The target was HisH, a subunit of imidazole glycerol phosphate synthase, from Archaea. The site combined a stretch of β-sheet with neighboring loops and the start of a helix.

Target sequence: MKTILVLDSGVGNLASISASLRRAGATPKTVSSTIDEDGFDGLVIPGVGSYSAAFRKVDEERNRIKKLVEQGTPVLGICLGLQLMFRGSEEGKPGEEGLCFFKGFVRRLPSSRLPHIGWNIVEVVRESRLLEGLEKGFYAYFIHSYAPLEYVDQEASGFTSYSGHKFPAVFEKDNVFGTQFHPEKSWQPGLRILSNFVNLCRR

Starting nanobody sequence: QLQLVESGGGLVQAGGSMRLSCAASRNIIEYVMGWHRQAPGKQRELVAKIFEDKPLYADSVKGRFTISRDNTKNTVYLQMNSLKVEDTAVYYCAAEPMRTGPDYWGQGTQVTVSS

Structure prediction before any mutation:
């Protein structure tokens, strides 16, 4: 049984991601700090809460999270959690630096209809461990106004379109993973993605 | 159980149009509905699928075929325009659950495009 830490920023509801991780065959453990945690197999940085609270939590945990990644621990960022893995975001304050696991920058979607809410197609464009067993086009649930519009193609494995603009929705590099959509709200495709992540947490 | 019944197939000249219908025995709201086809001697292939109002098409039919659904009638349609001889196949309606459960298939309807 794999233990997956879920980083709690103190704001927002983690019930959906915790329930989905259980359905994927993991034991989720919600924590406000990773510093005293041992004996876990993976980390989820969730997409709930405010940007400022999520950034503050990631900033407090920065050195530990980077060490976990260097040691090979799988880390999954969901929505805001993915965005914090870039250099920065237009939603953040000047000088606020993300984890820089992926190259690029998060910007507001160029649309008059924001947020991007609802089911949309994700097209797989590159072999991906996170997306193993999914069809080339699968449906996932989105809730966001910002996305990594600056990115490196090799790190992006899935794309979507909104308001005539194509952008990446799935990222993967080494043991770091991210989705702009919410797999915990994406039913069967979402469960497959979380199951793939849990399986990658072999130790 | 979900039962799917296709209709609307038949013989049509190349360049013509045809509309297939798929009637479902129950509510299809939480299903990805799709059309697949199988030509003689070939593997079954996806033609189009749709969830809510978001369709996806095979490259070979983009711009010529349109999938749509009417949830109040539990019916899915495939409008086929600018038909080619290569479109000749048995066309199957399929329902894939977005939640847990089995896939469902219709028995198929023949579409024959003559030159």
């Amino acid at each position: 049984m794999k233990t997956i830490l879920v980083l709690d920023s103190g704001v927002g509801n983690l019930a959906s991601i915790s329930a989905s991780l259980r359905r994927a065959g993991a034991t989720p453990k919600t924590v406000s700090s990773t510093i005293d945690e041992d004996g876990f197999d993976g980390l989820v940085i969730p997409g709930v809460g405010s940007y400022s609270a999520a950034f503050r939590k990631v900033d407090e945990e920065r050195n530990r999270i980077k060490k976990l990644v260097e040691q090979g621990t799988p880390v999954l960022g969901i929505c805001l959690g993915l965005q914090l893995m870039f250099r920065g975001s237009e939603e953040g304050k000047p000088g606020e630096e993300g984890l820089c696991f992926f190259k690029g920058f998060v910007r507001r979607l160029p649309s008059s209809r924001l947020p991007h809410i609802g089911w949309n197609i994700v097209e797989v464009v590159r072999e991906s461990r996170l997306l193993e067993g999914l069809e080339k086009g699968f449906y996932a649930y989105f809730i966001h106004s910002y996305a990594p519009l600056e990115y490196v193609d090799q790190e992006a494995s899935g794309f979507t379109s909104y308001s005539g603009h194509k952008f990446p929705a799935v990222f993967e590099k080494d043991n770091v993973f991210g989705t702009q959509f919410h797999p915990e709200k994406s039913w069967q495709p979402g469960l497959r993605i979380l199951s793939n992540f849990v399986n990658l947490c072999r130790r | 159980q979900l039962q799917l019944v296709e209709s609307g197939g038949g013989l049509v000249q190349a360049g013509g149009s045809m509309r297939l219908s798929c009637a479902a025995s129950r509510n299809i709201i939480e299903y990805v509905m799709g059309w697949h086809r199988q030509a003689p001697g070939k593997q079954r292939e996806l033609v189009a699928k749709i969830f809510e109002d978001k369709p996806l098409y095979a490259d070979s039919v983009k711009g010529r075929f349109t999938i749509s659904r009417d949830n109040t009638k539990n019916t899915v349609y495939l409008q086929m325009n600018s038909l080619k001889v290569e479109d000749t196949a048995v066309y199957y309606c399929a329902a894939e659950p977005m939640r847990t459960g089995p896939d469902y298939w219709g028995q198929g309807t023949q579409v024959t495009v003559s030159s």

All structures and binding changes here were predicted by a computational model, and none was observed experimentally. Residues were numbered sequentially along each chain, not by an antibody scheme.

On the target, the strands presented Trp119, Ile121, Gly137 and Tyr139, one loop carried Glu135 and Lys136, and another led from Trp187 into helical Gln188 and Pro189. The nanobody's CDR2 lay along the strands, CDR3 reached the helix, and CDR1 touched target Tyr139 and Trp187. This design was the first baseline, meaning the best design so far, from which each mutant was made.

The first mutant was Gly101→Asn in CDR3, where the glycine had only grazed target Gln188. Scored against the baseline, its predicted binding was judged far worse. No reliable bound arrangement emerged. Possibly the loop needed glycine's flexibility or small size.

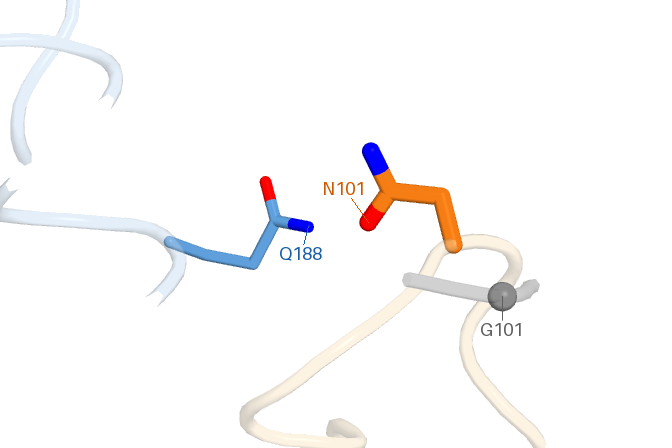
Gly101→Asn near target Gln188, with the old residue in gray, the new one in orange and the target in blue. Throughout, dashed lines are the polar contacts of just the one model drawn; the text goes by what most predictions agree on, which may be fewer bonds.

The next mutant combined Val32→Ile in CDR1 with Thr100→Asn and Gly101→Val in CDR3. Val32 had rested against target Tyr139, while the other two had brushed target Gln188. The bottom line was poorer predicted binding. The nanobody could not be placed with confidence, and the loss could not be assigned to any one mutation.

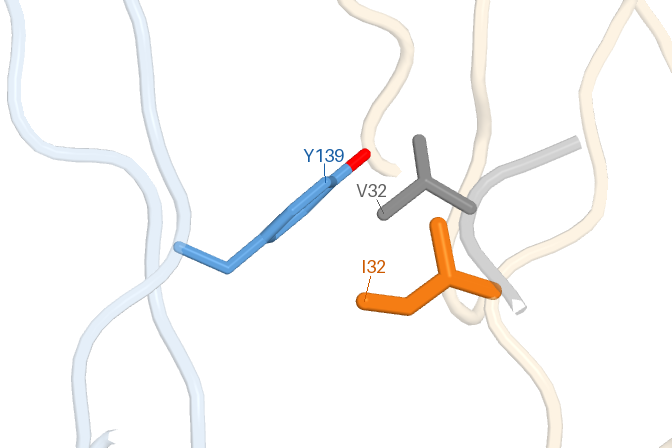
Val32→Ile with target Tyr139.

Pro55→Tyr changed a CDR2 residue that had made glancing contact with target Ile121 and Tyr139. Engineered into the baseline, the mutation greatly loosened modelled binding. No dependable complex was left to inspect. The proline's ring may have held CDR2 in shape, or tyrosine may have been too bulky.

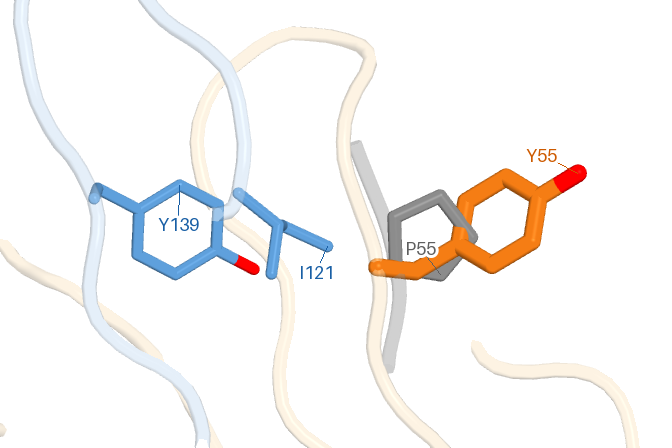
Pro55→Tyr, laid onto the baseline pose, with target Ile121 and Tyr139.

Gly101→Asp put an acid in place of the CDR3 glycine at the fringe of target Gln188. Placed in the baseline, it shifted computed binding very unfavorably, and the bound arrangement was uncertain. Both the neutral amide and the acid had been costly, which suggested that losing glycine mattered more than charge.

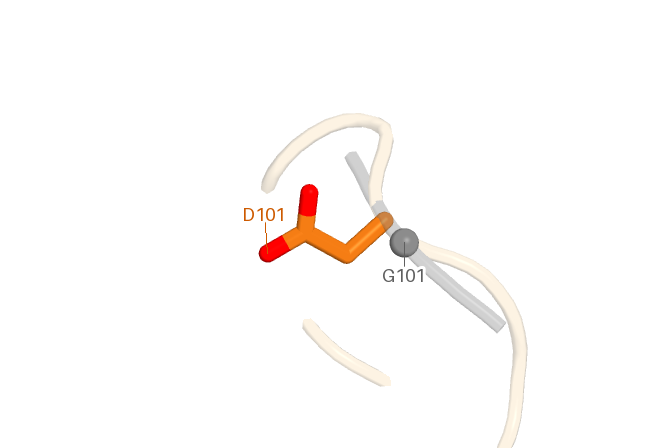
Close-up of Gly101→Asp in the nanobody.

Glu30→Asp in CDR1 came together with Phe51→Leu and Lys54→Ala in CDR2. Glu30 had leaned on target Trp187, Phe51 on target Trp119 and Tyr139, and Lys54 on target Ile121. Both CDR2 residues had also made backbone hydrogen bonds to Tyr139. In the model, the combination appeared to impair binding severely. With three mutations and no trustworthy pose, the cause remained open.

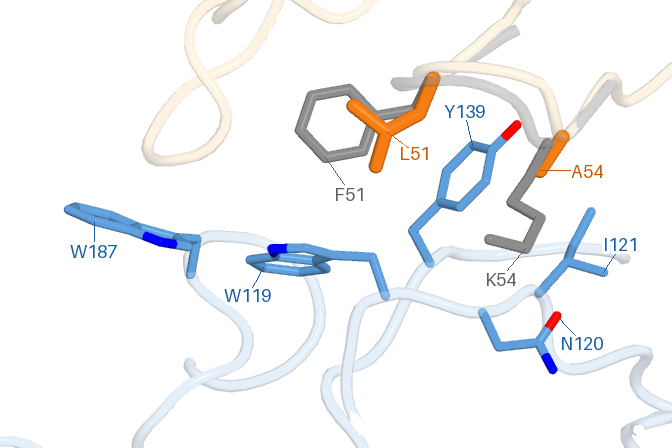
Phe51→Leu and Lys54→Ala with target Trp119, Asn120, Ile121, Tyr139 and Trp187.

Glu96→Gln neutralized a CDR3 carboxylate that had sat close to another on target Glu135. The thing to know about this mutation was that it strengthened the predicted interaction. Gln96 formed a hydrogen bond to Glu135, so an amide of nearly the same size had probably turned a repulsion into an attraction. This mutant became the baseline.

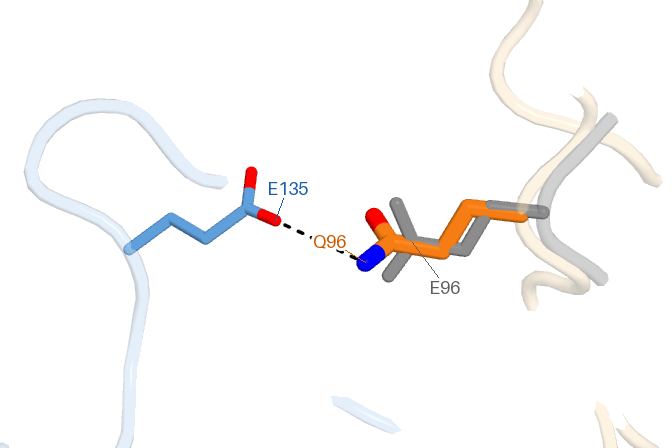
Glu96→Gln with target Glu135.

The next mutant carried Leu56→Phe in CDR2, plus Pro97→Asp and Met98→Leu in CDR3. Leu56 had contacted target Ile121, and Pro97 had skimmed target Gln188. Met98 had nestled among target Trp119, Tyr139, Trp187 and Pro189, its backbone hydrogen-bonded to that of Gln188. Scored against the baseline, the mutant's predicted binding was judged better, and all three mutations were carried forward.

Phe56 kept the Ile121 contact and also reached target Glu123, Lys136 and Gly137. Asp97 made no lasting contact, while Leu98 kept the methionine's contacts except Tyr139. Elsewhere, nanobody Lys49 settled against target Tyr139 as Lys54 lost its packing there, and framework Asp59 approached the like charge of target Glu123. Nanobody Glu30 left Trp187, and Gln96 lost its hydrogen bond to Glu135. The broader aromatic surface at position 56 was a plausible source of the gain, but no mutant isolated it.

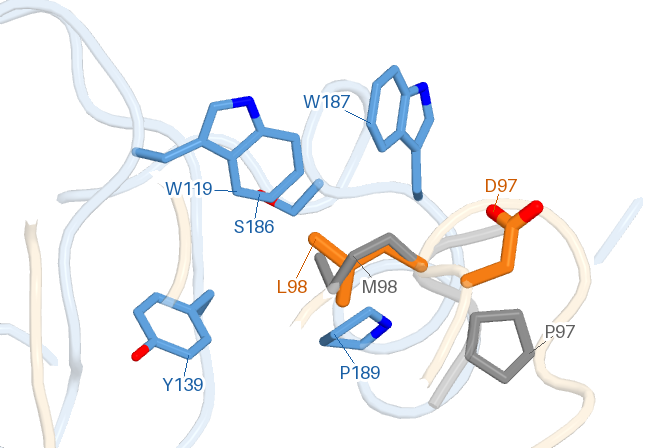
Met98→Leu and Pro97→Asp with target Trp119, Tyr139, Ser186, Trp187 and Pro189.

Lys54→Thr changed a CDR2 residue that now lay against target Asn120, with a backbone hydrogen bond to target Tyr139. The bottom line was much poorer computed binding. Thr54 kept the hydrogen bond and touched target Ile121 and Tyr139 instead of Asn120. Its branch close to the backbone may have suited the local geometry badly, though the contacts hardly explained so large a loss.

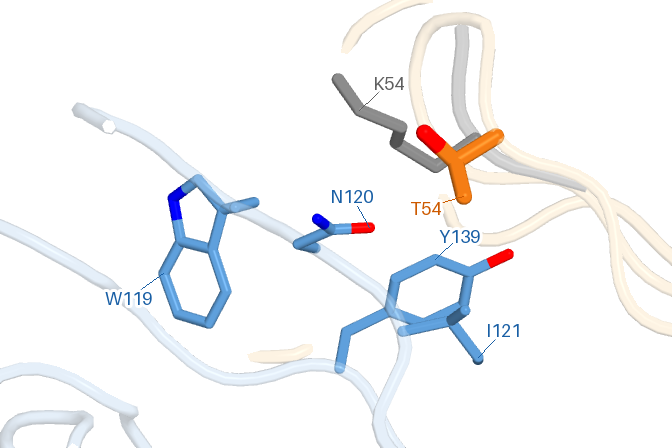
Lys54→Thr with target Trp119, Asn120, Ile121 and Tyr139.

Lys54→Ala cut the same side chain, beside target Asn120, down to a methyl group. Engineered into the baseline, the mutation roughly preserved predicted binding, and the baseline kept its lysine. Ala54 touched target Asn120 and Tyr139 and retained the backbone hydrogen bond. Lysine's length and charge therefore seemed dispensable, which pointed to shape as threonine's problem.

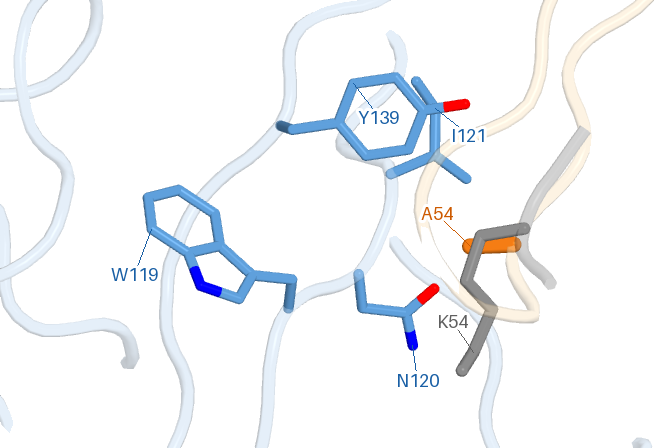
Lys54→Ala with target Trp119, Asn120, Ile121 and Tyr139.

Lys49→Phe and Glu52→Asp in CDR2 were combined with Leu98→Ile in CDR3. Lys49 had formed a salt bridge with target Glu135, hydrogen-bonded to the Gly137 backbone and lain against Tyr139. Glu52 had touched target Trp119, and Leu98 had sat among target Trp119, Trp187 and Pro189. Placed in the baseline, the set shifted modelled binding very unfavorably. No credible complex resulted. Phenylalanine could not have made either of the lysine's polar bonds, but the other mutations may also have contributed.

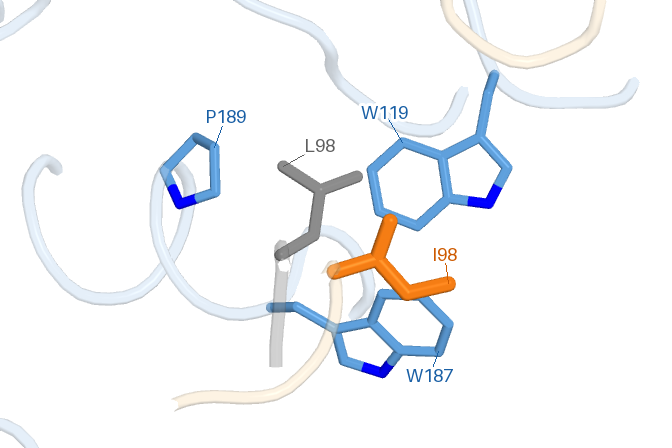
Leu98→Ile, laid onto the baseline pose, with target Trp119, Trp187 and Pro189.

Arg99→Glu reversed the charge of a CDR3 residue that had rested on target Trp187. It appeared to impair predicted binding greatly. Glu99 still touched Trp187, but nanobody Glu52 lost its contact with target Trp119. An indole face generally favors a cation over a carboxylate, which may explain why contact alone was not enough.

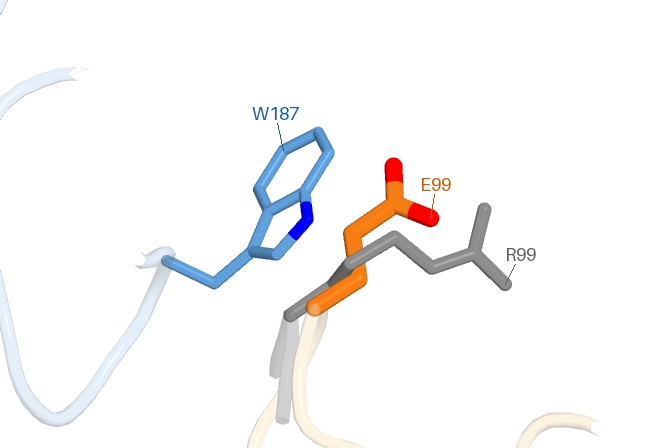
Arg99→Glu with target Trp187.

Glu52→Pro replaced the CDR2 glutamate that had lain against target Trp119. The main finding was that it strengthened the computed interaction, and this mutant became the baseline. Pro52 touched the same tryptophan, so no new partner accounted for the gain. Proline may have stiffened the loop while offering the indole a nonpolar ring in place of a charged chain.

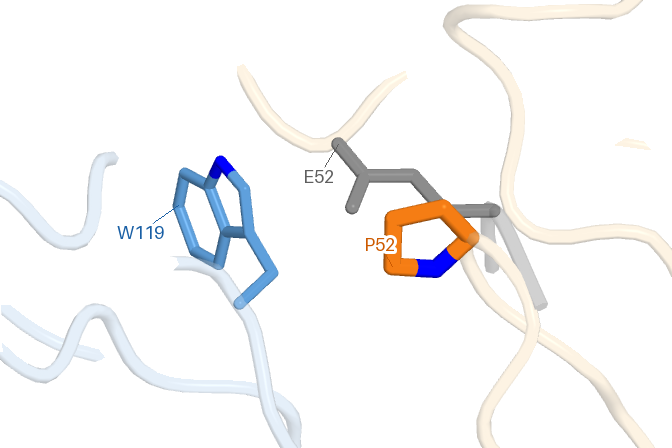
Glu52→Pro with target Trp119.

Leu98→Met restored the original CDR3 residue where leucine had contacted target Trp119, Trp187 and Pro189. Compared with the baseline, its predicted binding was judged about equivalent, and leucine stayed. Met98 traded Trp187 for target Tyr139 and kept the backbone hydrogen bond to Gln188. Either hydrophobic side chain seemed to fill this space adequately.

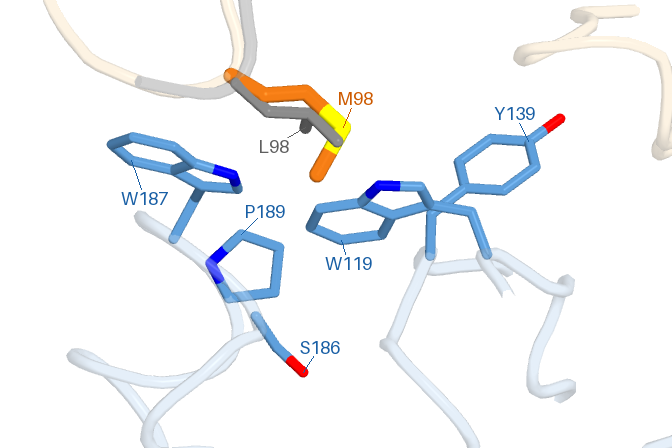
Leu98→Met with target Trp119, Tyr139, Ser186, Trp187 and Pro189.

Phe51→Gln put a polar amide in CDR2 where a ring had met target Trp119 and Tyr139. The bottom line was far poorer modelled binding. Gln51 kept both the packing and the backbone hydrogen bond with Tyr139 but no longer reached Trp119, and nanobody Leu98 came away from target Trp187. The phenyl ring had probably been needed to bridge the two target aromatics.

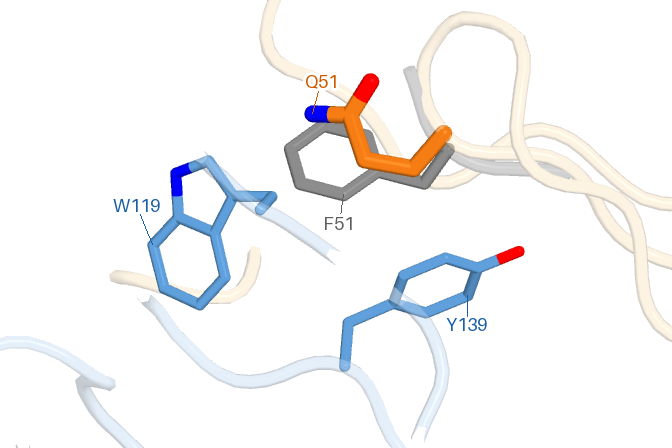
Phe51→Gln with target Trp119 and Tyr139.

Phe51→Ile exchanged the same ring, between target Trp119 and Tyr139, for a branched aliphatic chain. Engineered into the baseline, it loosened predicted binding sharply, leaving no well-defined pose. Hydrophobicity alone seemed insufficient. A need for a large, flat ring fitted this result, the glutamine and the earlier triple mutant containing Leu51.

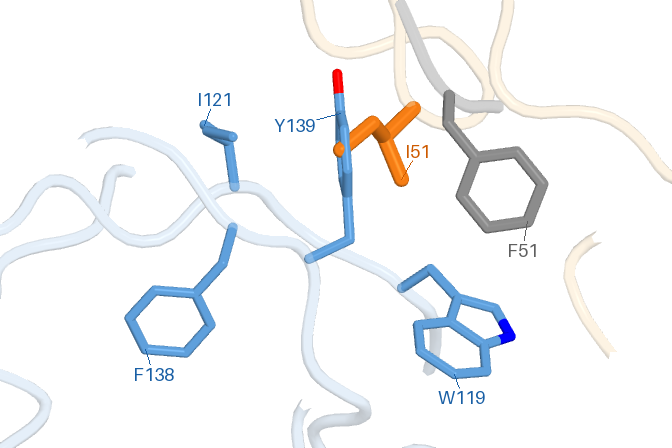
Phe51→Ile, laid onto the baseline pose, with target Trp119, Ile121, Phe138 and Tyr139.

Ile50→Trp enlarged a CDR2 residue that had only marginal contact with target Tyr139. Placed in the baseline, it shifted computed binding very unfavorably. The nanobody's position on the target was unresolved, so contacts gave no explanation. The indole may have disturbed the nanobody's own packing between Lys49 and Phe51.

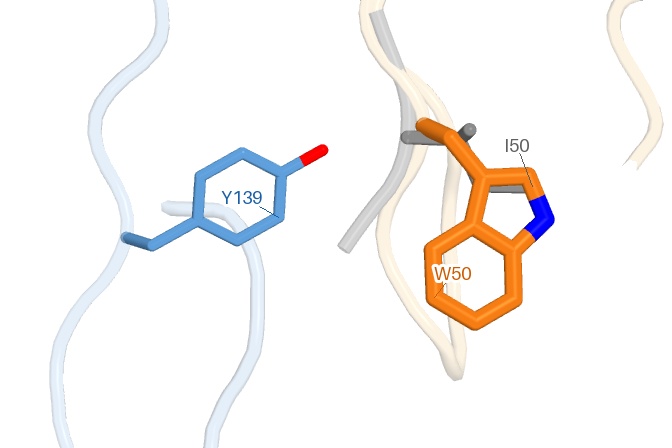
Ile50→Trp, laid onto the baseline pose, with target Tyr139.

The best design overall carried Glu52→Pro, Leu56→Phe, Glu96→Gln, Pro97→Asp and Met98→Leu. It was predicted to bind far better than the starting nanobody, and its interface was modelled with confidence. That interface also included a salt bridge from framework Lys62 to target Glu123 and a backbone hydrogen bond from Arg99 to target Gln188.

Final nanobody sequence: QLQLVESGGGLVQAGGSMRLSCAASRNIIEYVMGWHRQAPGKQRELVAKIFPDKPFYADSVKGRFTISRDNTKNTVYLQMNSLKVEDTAVYYCAAQDLRTGPDYWGQGTQVTVSS

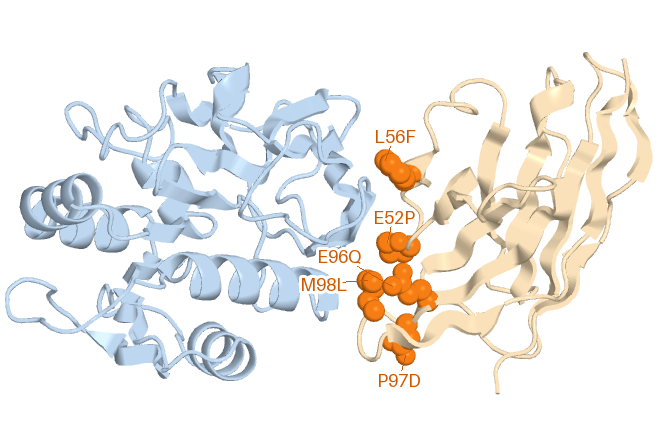
The final complex, with the target in pale blue, the nanobody in pale orange and the side chains that differ from the start as orange spheres.

Taken together, the predictions favored a binder that covered target Trp119, Tyr139 and Trp187 with CDR2 and CDR3. In CDR2, that meant an aromatic ring at position 51, proline at 52, and backbone hydrogen bonds from 51 and 54 to Tyr139, with lysine or alanine acceptable at 54. The best design also paired Lys49 with target Glu135 and spread Phe56 across the strands, though neither position was tested alone. In CDR3, the predictions favored neutral glutamine at 96, leucine or methionine at 98, arginine at 99 against target Trp187, and glycine at 101. They disfavored acids at 96 and 99, the nonaromatic residues tried at 51, threonine at 54, and bulkier replacements for Ile50, Pro55 and Gly101, which scarcely met the target but may have shaped the loops that did.